Side-chain replacements in a minibinder against an HK97 family phage prohead protease

The target is an HK97 family phage prohead protease from Bacillaceae.

Target sequence: MTKPLVISGYALCWNERAFIHDDQGKFYEQFLPGAFVDSIKKRNQTVRYSHFSSLDFASAETGQLTLFEDEKGLSFRIELENNHENRLLYNLVRDGQIRHVSVGFKNAEFKVTKRGRRSFRLIKRAELVEISIVENPAYKTSIVRVGCNNSRLELISKIDKALSR

Starting binder sequence: MSFRLEIKEGSVIVFVRIRYKDGSSEELVFPFRARINPKLRRELERELAEFLANMPPVDSKASLFPIAVSLGRLIRRILRLRR

Structure prediction before any mutation:
């Protein structure tokens, strides 16, 4: 039996300002610490490629995805089943061809401030739906790498698996 | 299968409609921060058309993922983006 495939990193870092250009306009966005604490406890999250809903690779409720807010940001550990498409994803991360992560969220609670012509969203709380391995992140300090050298995530992952059954 | 482009200042969004064997479809959305001139736009459209014309039918997640990766890589290569 082969080893499981592990990837880990940060989906975003606190207070990093991202420039968003969407259908509703242009604005800056950042997440405050605590934004996902309730969501991580109360709902499932999935792991996707590029936010495509048909390309789910892992989930929190199965114990494969571990999420934890630390002082730097939203950290994650993903344990992938060792199958063909998951090995393709793993190899892309290992070889540095995909290095970043983006969050998919809804029902954000934020306040808006303005400085001159620019609008800024400070997100206090949001429902985390998924994290995606992406080529073009909104938050440039996001990162994914093979393996995991975060002992806090390793411990939480073991606890989550024990509690799931 | 088909595609369309949405080009705005500093962004190129490629929309690709994938049709499954069962007749259903899904739209893959590839957003990039890039600028594109008319020559590069024509090259991108030509390469996308060729890619989709030679694509095998899609029947599952296992067959969609490599296609999505290949499309993303093709677009990045044409737009001259790193990675």
């Amino acid at each position: 039996m082969t080893k499981p495939l592990v990837i880990s990193g940060y989906a975003l870092c606190w207070n990093e300002r991202a420039f968003i250009h969407d259908d509703q306009g242009k604005f800056y966005e950042q997440f405050l610490p605590g934004a996902f604490v309730d969501s991580i406890k109360k709902r499932n999250q999935t792991v996707r490629y590029s936010h495509f809903s048909s390309l789910d690779f892992a989930s929190a409720e199965t114990g494969q995805l571990t999420l934890f807010e630390d002082e730097k940001g939203l950290s994650f550990r993903i344990e992938l089943e060792n199958n063909h498409e998951n090995r393709l994803l793993y190899n892309l991360v290992r070889d540095g061809q995909i290095r970043h992560v983006s969050v998919g969220f809804k029902n954000a609670e934020f306040k808006v401030t303005k400085r001159g012509r620019r609008s800024f969203r400070l997100i206090k709380r949001a429902e985390l739906v998924e994290i995606s391995i992406v080529e073009n992140p909104a938050y440039k300090t996001s990162i994914v790498r093979v393996g995991c050298n975060n002992s806090r995530l390793e411990l939480i992952s073991k606890i989550d698996k024990a509690l799931s059954r | 299968m088909s595609f369309r482009l949405e080009i705005k200042e500093g962004s190129v969004i490629v929309f690709v409609r994938i049709r499954y064997k069962d007749g259903s479809s899904e739209e893959l959305v590839f957003p990039f921060r890039a600028r594109i001139n008319p020559k590069l736009r024509r090259e991108l459209e030509r390469e996308l058309a060729e890619f989709l014309a030679n694509m095998p039918p899609v029947d599952s997640k296992a067959s969609l993922f490599p296609i999505a990766v290949s499309l993303g890589r093709l677009i990045r290569r044409i737009l001259r983006l790193r990675r």

All structures and effects on binding described here are computed, and none has been tested by experiment.

Trial 1. With V29→P in the binder, predicted binding is unchanged from the starting design, the first reference. V29, in the third strand, only grazes target S50 and F52, whereas proline makes a backbone hydrogen bond to target S54. The binder shifts, gaining contacts through F32, R33 and R35 but losing some through E26, L28 and F65. These changes may cancel, and the replacement is not kept.

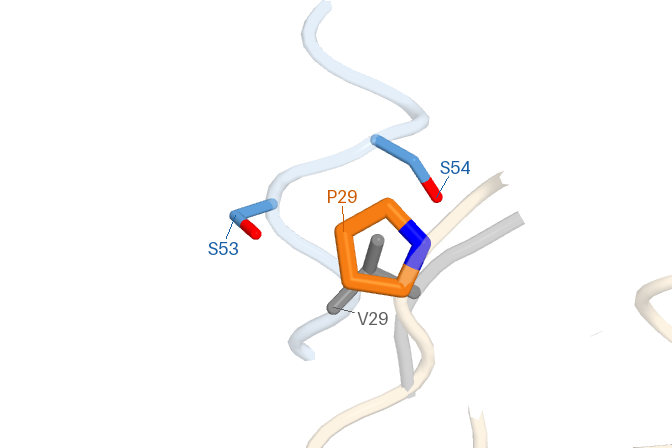
V29→P near target S53 and S54, with the old binder superimposed on the new pose, the old side chain gray, the new one orange and target residues blue. The close-ups each come from a single predicted structure, whose polar contacts are dashed; a bond that most other predictions lack is treated as absent in the text.

Trial 2. E26→R/R33→K/K61→N is predicted to diminish binding greatly. In the reference, E26 hydrogen-bonds to target S54, and R33 brushes target F19. K61, in the second helix, lies against target S54 and L55 and hydrogen-bonds to the backbone of D56. The shorter asparagine may not reach that far, but the variant has no reliable pose to show which replacement matters.

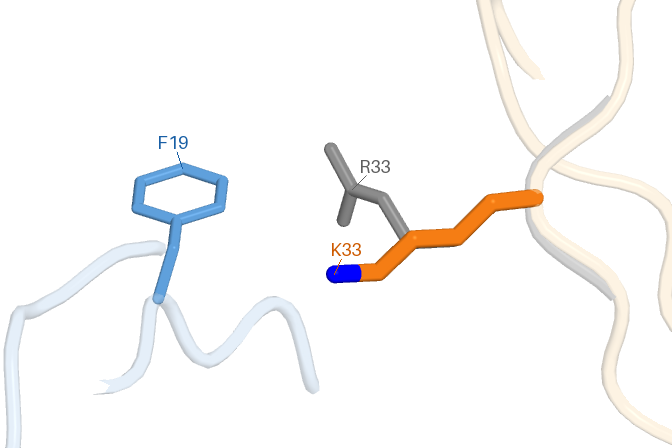
R33→K beside target F19, with the variant overlaid on the reference pose.

Trial 3. L28→Y/R33→Y makes the design much less likely to bind, by the model. L28 rests against the ring of target F52, where a larger, more polar tyrosine may fit poorly, while R33 is peripheral. The variant cannot be placed with confidence, so this explanation is tentative.

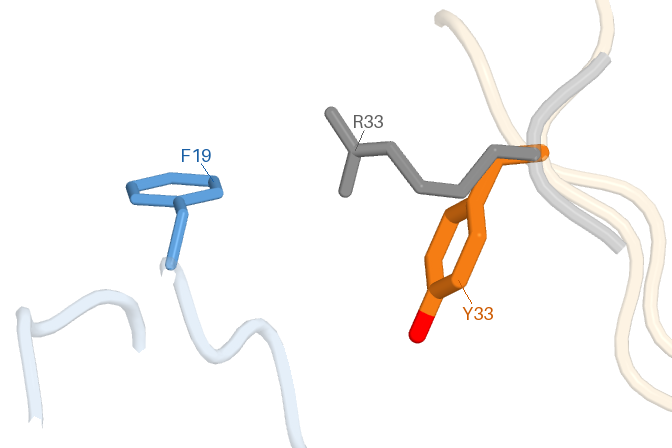
R33→Y beside target F19, with the variant overlaid on the reference pose.

Trial 4. Computed binding goes down sharply with L64→H/R83→L. L64 makes a hydrophobic contact with target L55, which polar histidine would plausibly weaken. The terminal R83 only skims target G96, Q97 and R99. No dependable pose emerges, and the two effects cannot be separated.

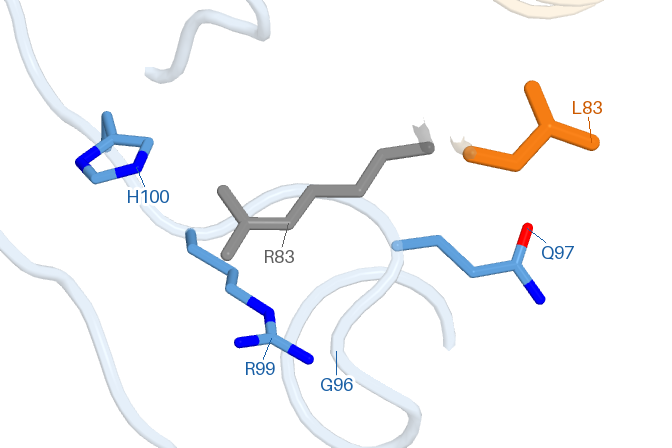
R83→L near target G96, Q97, R99 and H100, with the variant overlaid on the reference pose.

Trial 5. K61→R/R73→L underperforms badly in silico. Arginine keeps the charge of K61, but its broad tip may not suit the site along target S54, L55 and D56. Leucine removes a charge from the binder's second helix, where R73 lightly contacts target Q97. With the pose uncertain, either could be responsible.

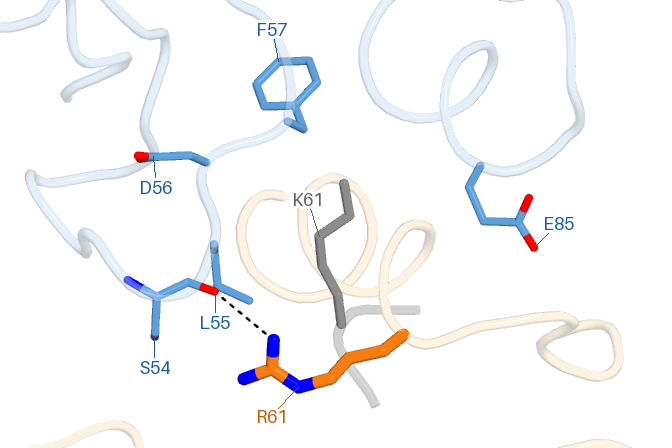
K61→R with target S54, L55, D56, F57 and E85.

Trial 6. K8→R leaves predicted binding about the same and is not adopted. K8, in the first strand, has only a glancing contact with target D23, and arginine makes no persistent contact. Binder V69 also loses its packing against target L92, at no evident cost.

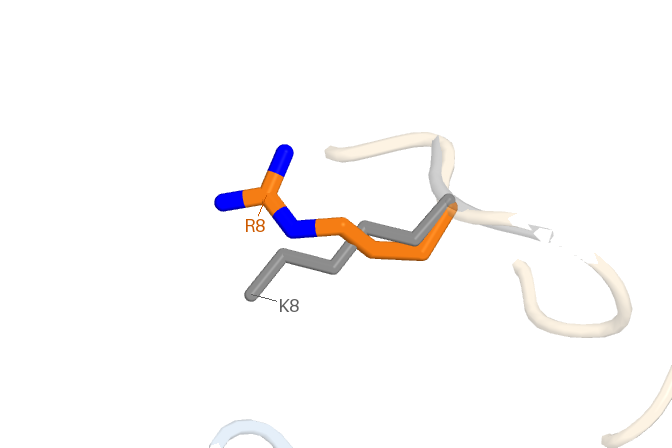
K8→R, with the old binder superimposed on the new pose and no target residue near enough to draw.

Trial 7. For E26→R/R33→K/L64→F, predicted binding is greatly reduced. Phenylalanine remains hydrophobic but may be too bulky where L64 meets target L55. The other two replacements, near target S54 and F19, also occur in trial 2 and could account for both losses. Again the binder's placement is unresolved.

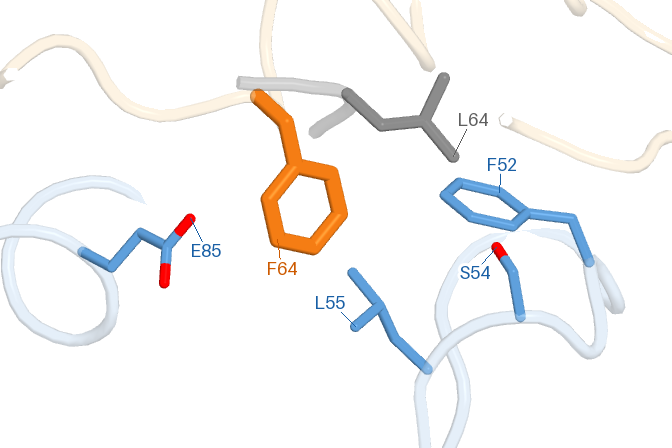
L64→F with target F52, S54, L55 and E85.

Trial 8. R19→P is predicted to boost binding, and the variant becomes the reference. Neither side chain at this second-strand position has a lasting contact with the target. Elsewhere, binder K61 gains a salt bridge with target E85. Proline may act indirectly by restricting the backbone, although the contacts do not establish this.

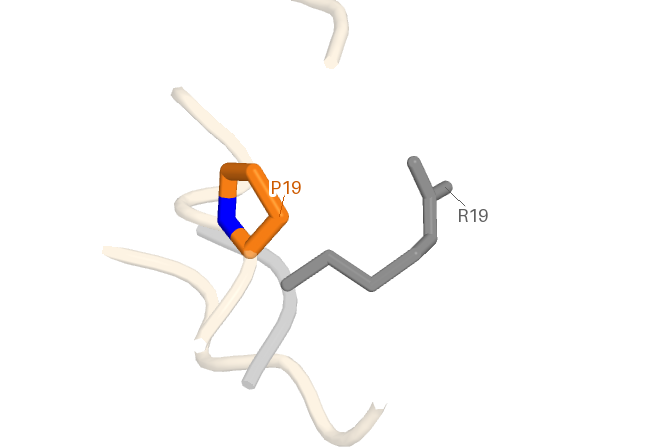
R19→P, with no target residue near enough to draw.

Trial 9. K8→R/V29→P/G72→N falls far short of the reference in silico. R8 brushes target D23, and P29 gives up valine's slight contact with target F52. In the second helix, N72 adds a hydrogen bond to target E135 where glycine had no steady contact, and R83 gains one to the backbone of target G96. However, K61 loses its contacts with target L55, D56 and E85, which may outweigh both gains.

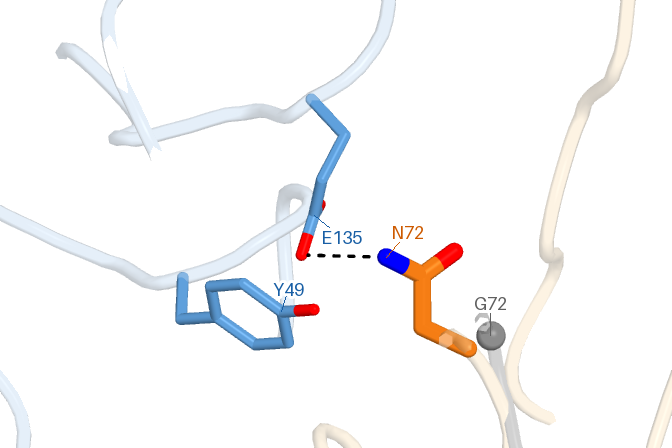
G72→N with target Y49 and E135.

Trial 10. With E26→R/F65→Y/R73→E, the design is far less likely to bind, by the model, and has no trustworthy pose. F65 occupies a pocket of target Y49, L55, F57, L88, L89 and L92, where burying a hydroxyl could be costly. E73 reverses the charge of a residue that hydrogen-bonds to target Q97. E26→R is now common to three large losses, though never tested alone.

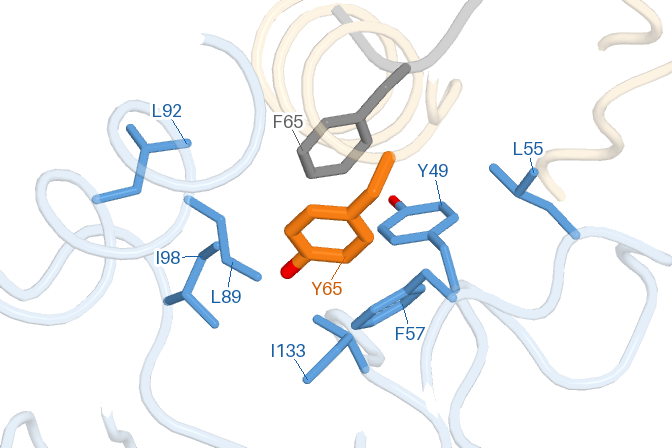
F65→Y among target Y49, L55, F57, L89, L92, I98 and I133.

Trial 11. Computed binding goes up with D22→N/E26→V/R33→S, and all three are carried forward. Position 22, in a loop, has no steady target contact before or after. V26 trades the hydrogen bond to target S54 for a faint contact, S33 no longer brushes target F19 and I20, and the salt bridge from K61 to target E85 disappears. These contacts do not explain the gain, but they suggest that the E26 hydrogen bond is dispensable.

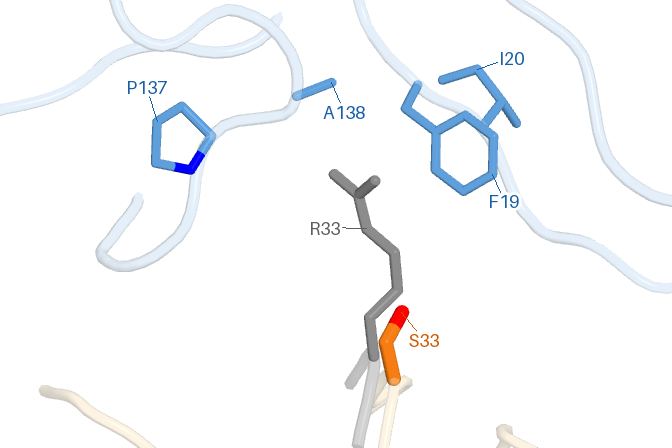
R33→S near target F19, I20, P137 and A138.

Trial 12. G72→N/R83→T outperforms the reference in silico and replaces it. The asparagine amide, which can both donate and accept hydrogen bonds, now links target Y49 and E135, whereas in trial 9 it bonded only to E135. T83 gives up arginine's packing on target Q97 and just reaches E135, and binder A68 loses contact with target F52. N72 is a plausible source of the gain, but it is not isolated, and its value may depend on the surrounding sequence.

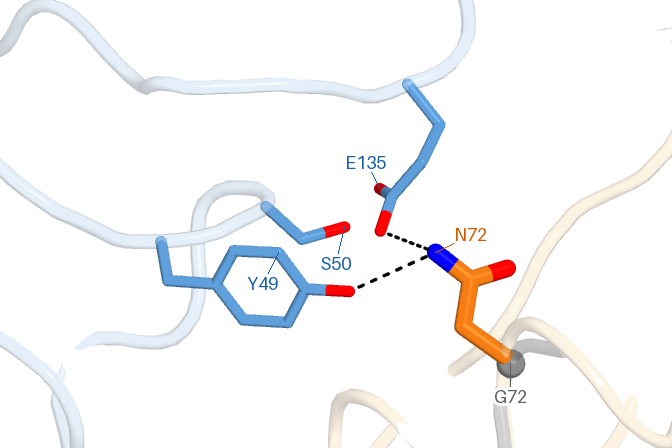
G72→N with target Y49, S50 and E135.

Trial 13. Predicted binding is improved by V29→P/F65→L/T83→Q, giving a new reference. P29 packs against target F52, which valine only grazed. L65 reaches the same pocket residues as phenylalanine, and Q83 exchanges a slight contact with target E135 for one with N136. Binder K61 recovers its salt bridge to target E85 and A68 its contact with F52, while P66 leaves target L88. The smaller leucine may let the helix settle better, though the three replacements share the result.

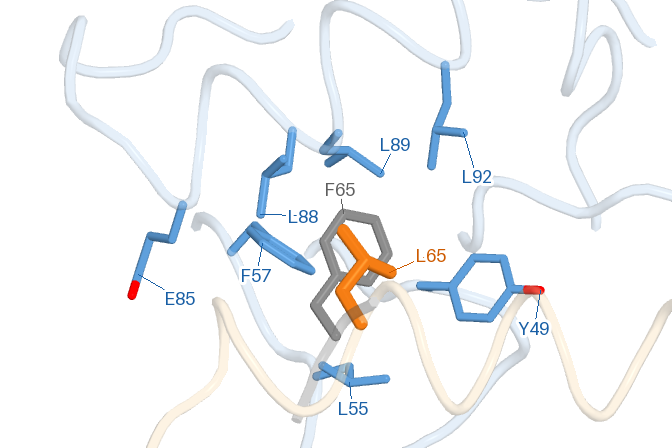
F65→L among target Y49, L55, F57, E85, L88, L89 and L92.

Trial 14. K8→R/L65→F is predicted to diminish binding, so the reference stands. R8 grazes target D23 just as lysine does. Phenylalanine contacts the same pocket residues as leucine, and binder P66 regains target L88. The contacts therefore do not explain the decline, which may reflect how well each shape fits the pocket.

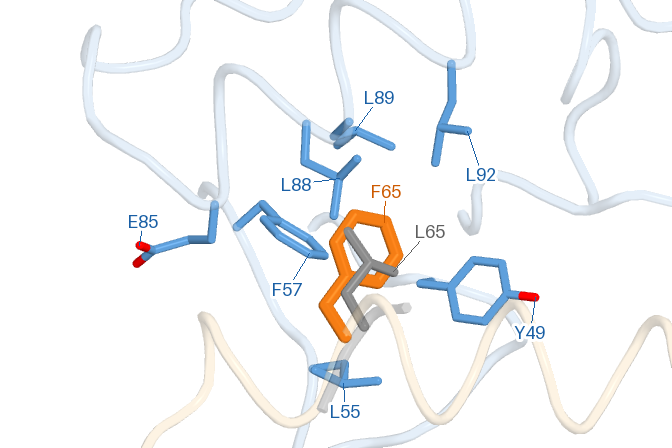
L65→F among target Y49, L55, F57, E85, L88, L89 and L92.

Trial 15. With K8→R alone, predicted binding is essentially unchanged, and lysine stays. Both positively charged side chains make only marginal contact with target D23. This points to L65→F as the cause of the decline in trial 14, and supports leucine over phenylalanine in this design.

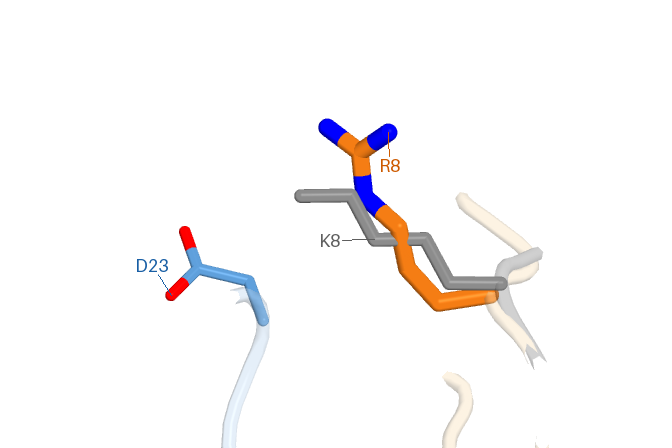
K8→R beside target D23.

Trial 16. Computed binding goes down steeply with K8→E/F30→L/L65→V. E8 loses the slight contact with the likewise negative target D23, while L30 still packs on target F52. V65 retains only target Y49 among the pocket residues. The binder shifts: L28 and P29 leave target F52 and K61 leaves target L55, despite new contacts through L28, P31 and P66. Valine is probably too short to fill the pocket, although the other replacements may contribute.

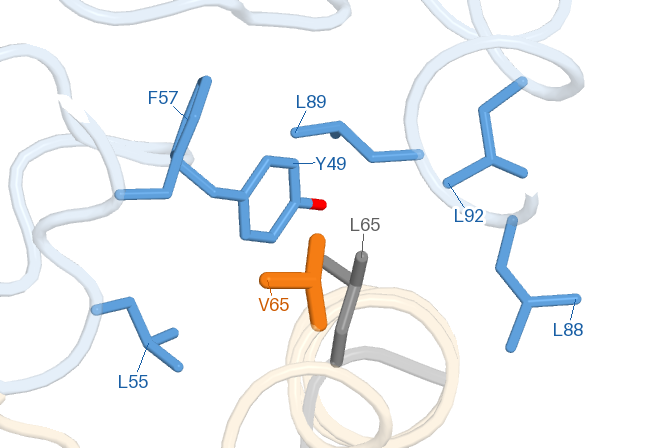
L65→V among target Y49, L55, F57, L88, L89 and L92.

The best design is that of trial 13, which differs from the start by R19→P/D22→N/E26→V/V29→P/R33→S/F65→L/G72→N/R83→Q. Its interface is modeled with confidence, and its predicted binding is greatly improved.

Final binder sequence: MSFRLEIKEGSVIVFVRIPYKNGSSVELPFPFSARINPKLRRELERELAEFLANMPPVDSKASLLPIAVSLNRLIRRILRLRQ

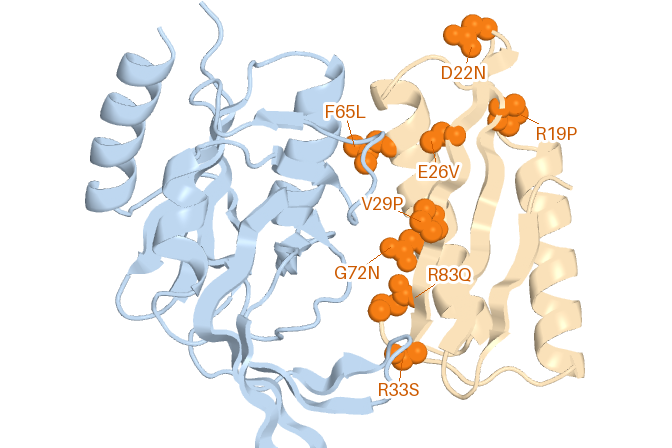
The whole final complex, with the target pale blue, the binder pale orange and side chains that differ from the start as orange spheres.

The predictions favor a hydrophobic center supplied by the binder's second helix and third strand. Position 65 fills the pocket of target Y49, L55, F57, L88, L89 and L92, with leucine preferred to phenylalanine. Beside it, binder L64 meets target L55, and A68 and V69 meet target Y49. Binder L28, P29, F30 and A68 cover target F52 with nonpolar side chains.

Around this center, the models favor polar partners. Binder K61 hydrogen-bonds to the backbone of target D56 and pairs with target E85, and N72 links target Y49 and E135. Binder R73 and R76 hydrogen-bond to target Q97 and N136, respectively, and the backbone of E9 to target H21. Proline at 19 also helps in the model without a direct contact, while lysine and arginine serve equally at 8.

The predictions argue against valine or tyrosine at binder position 65, arginine at 26, tyrosine at 28, histidine or phenylalanine at 64, and replacing K61 or R73. Each of these appears only in combination with other replacements, so the warnings are provisional.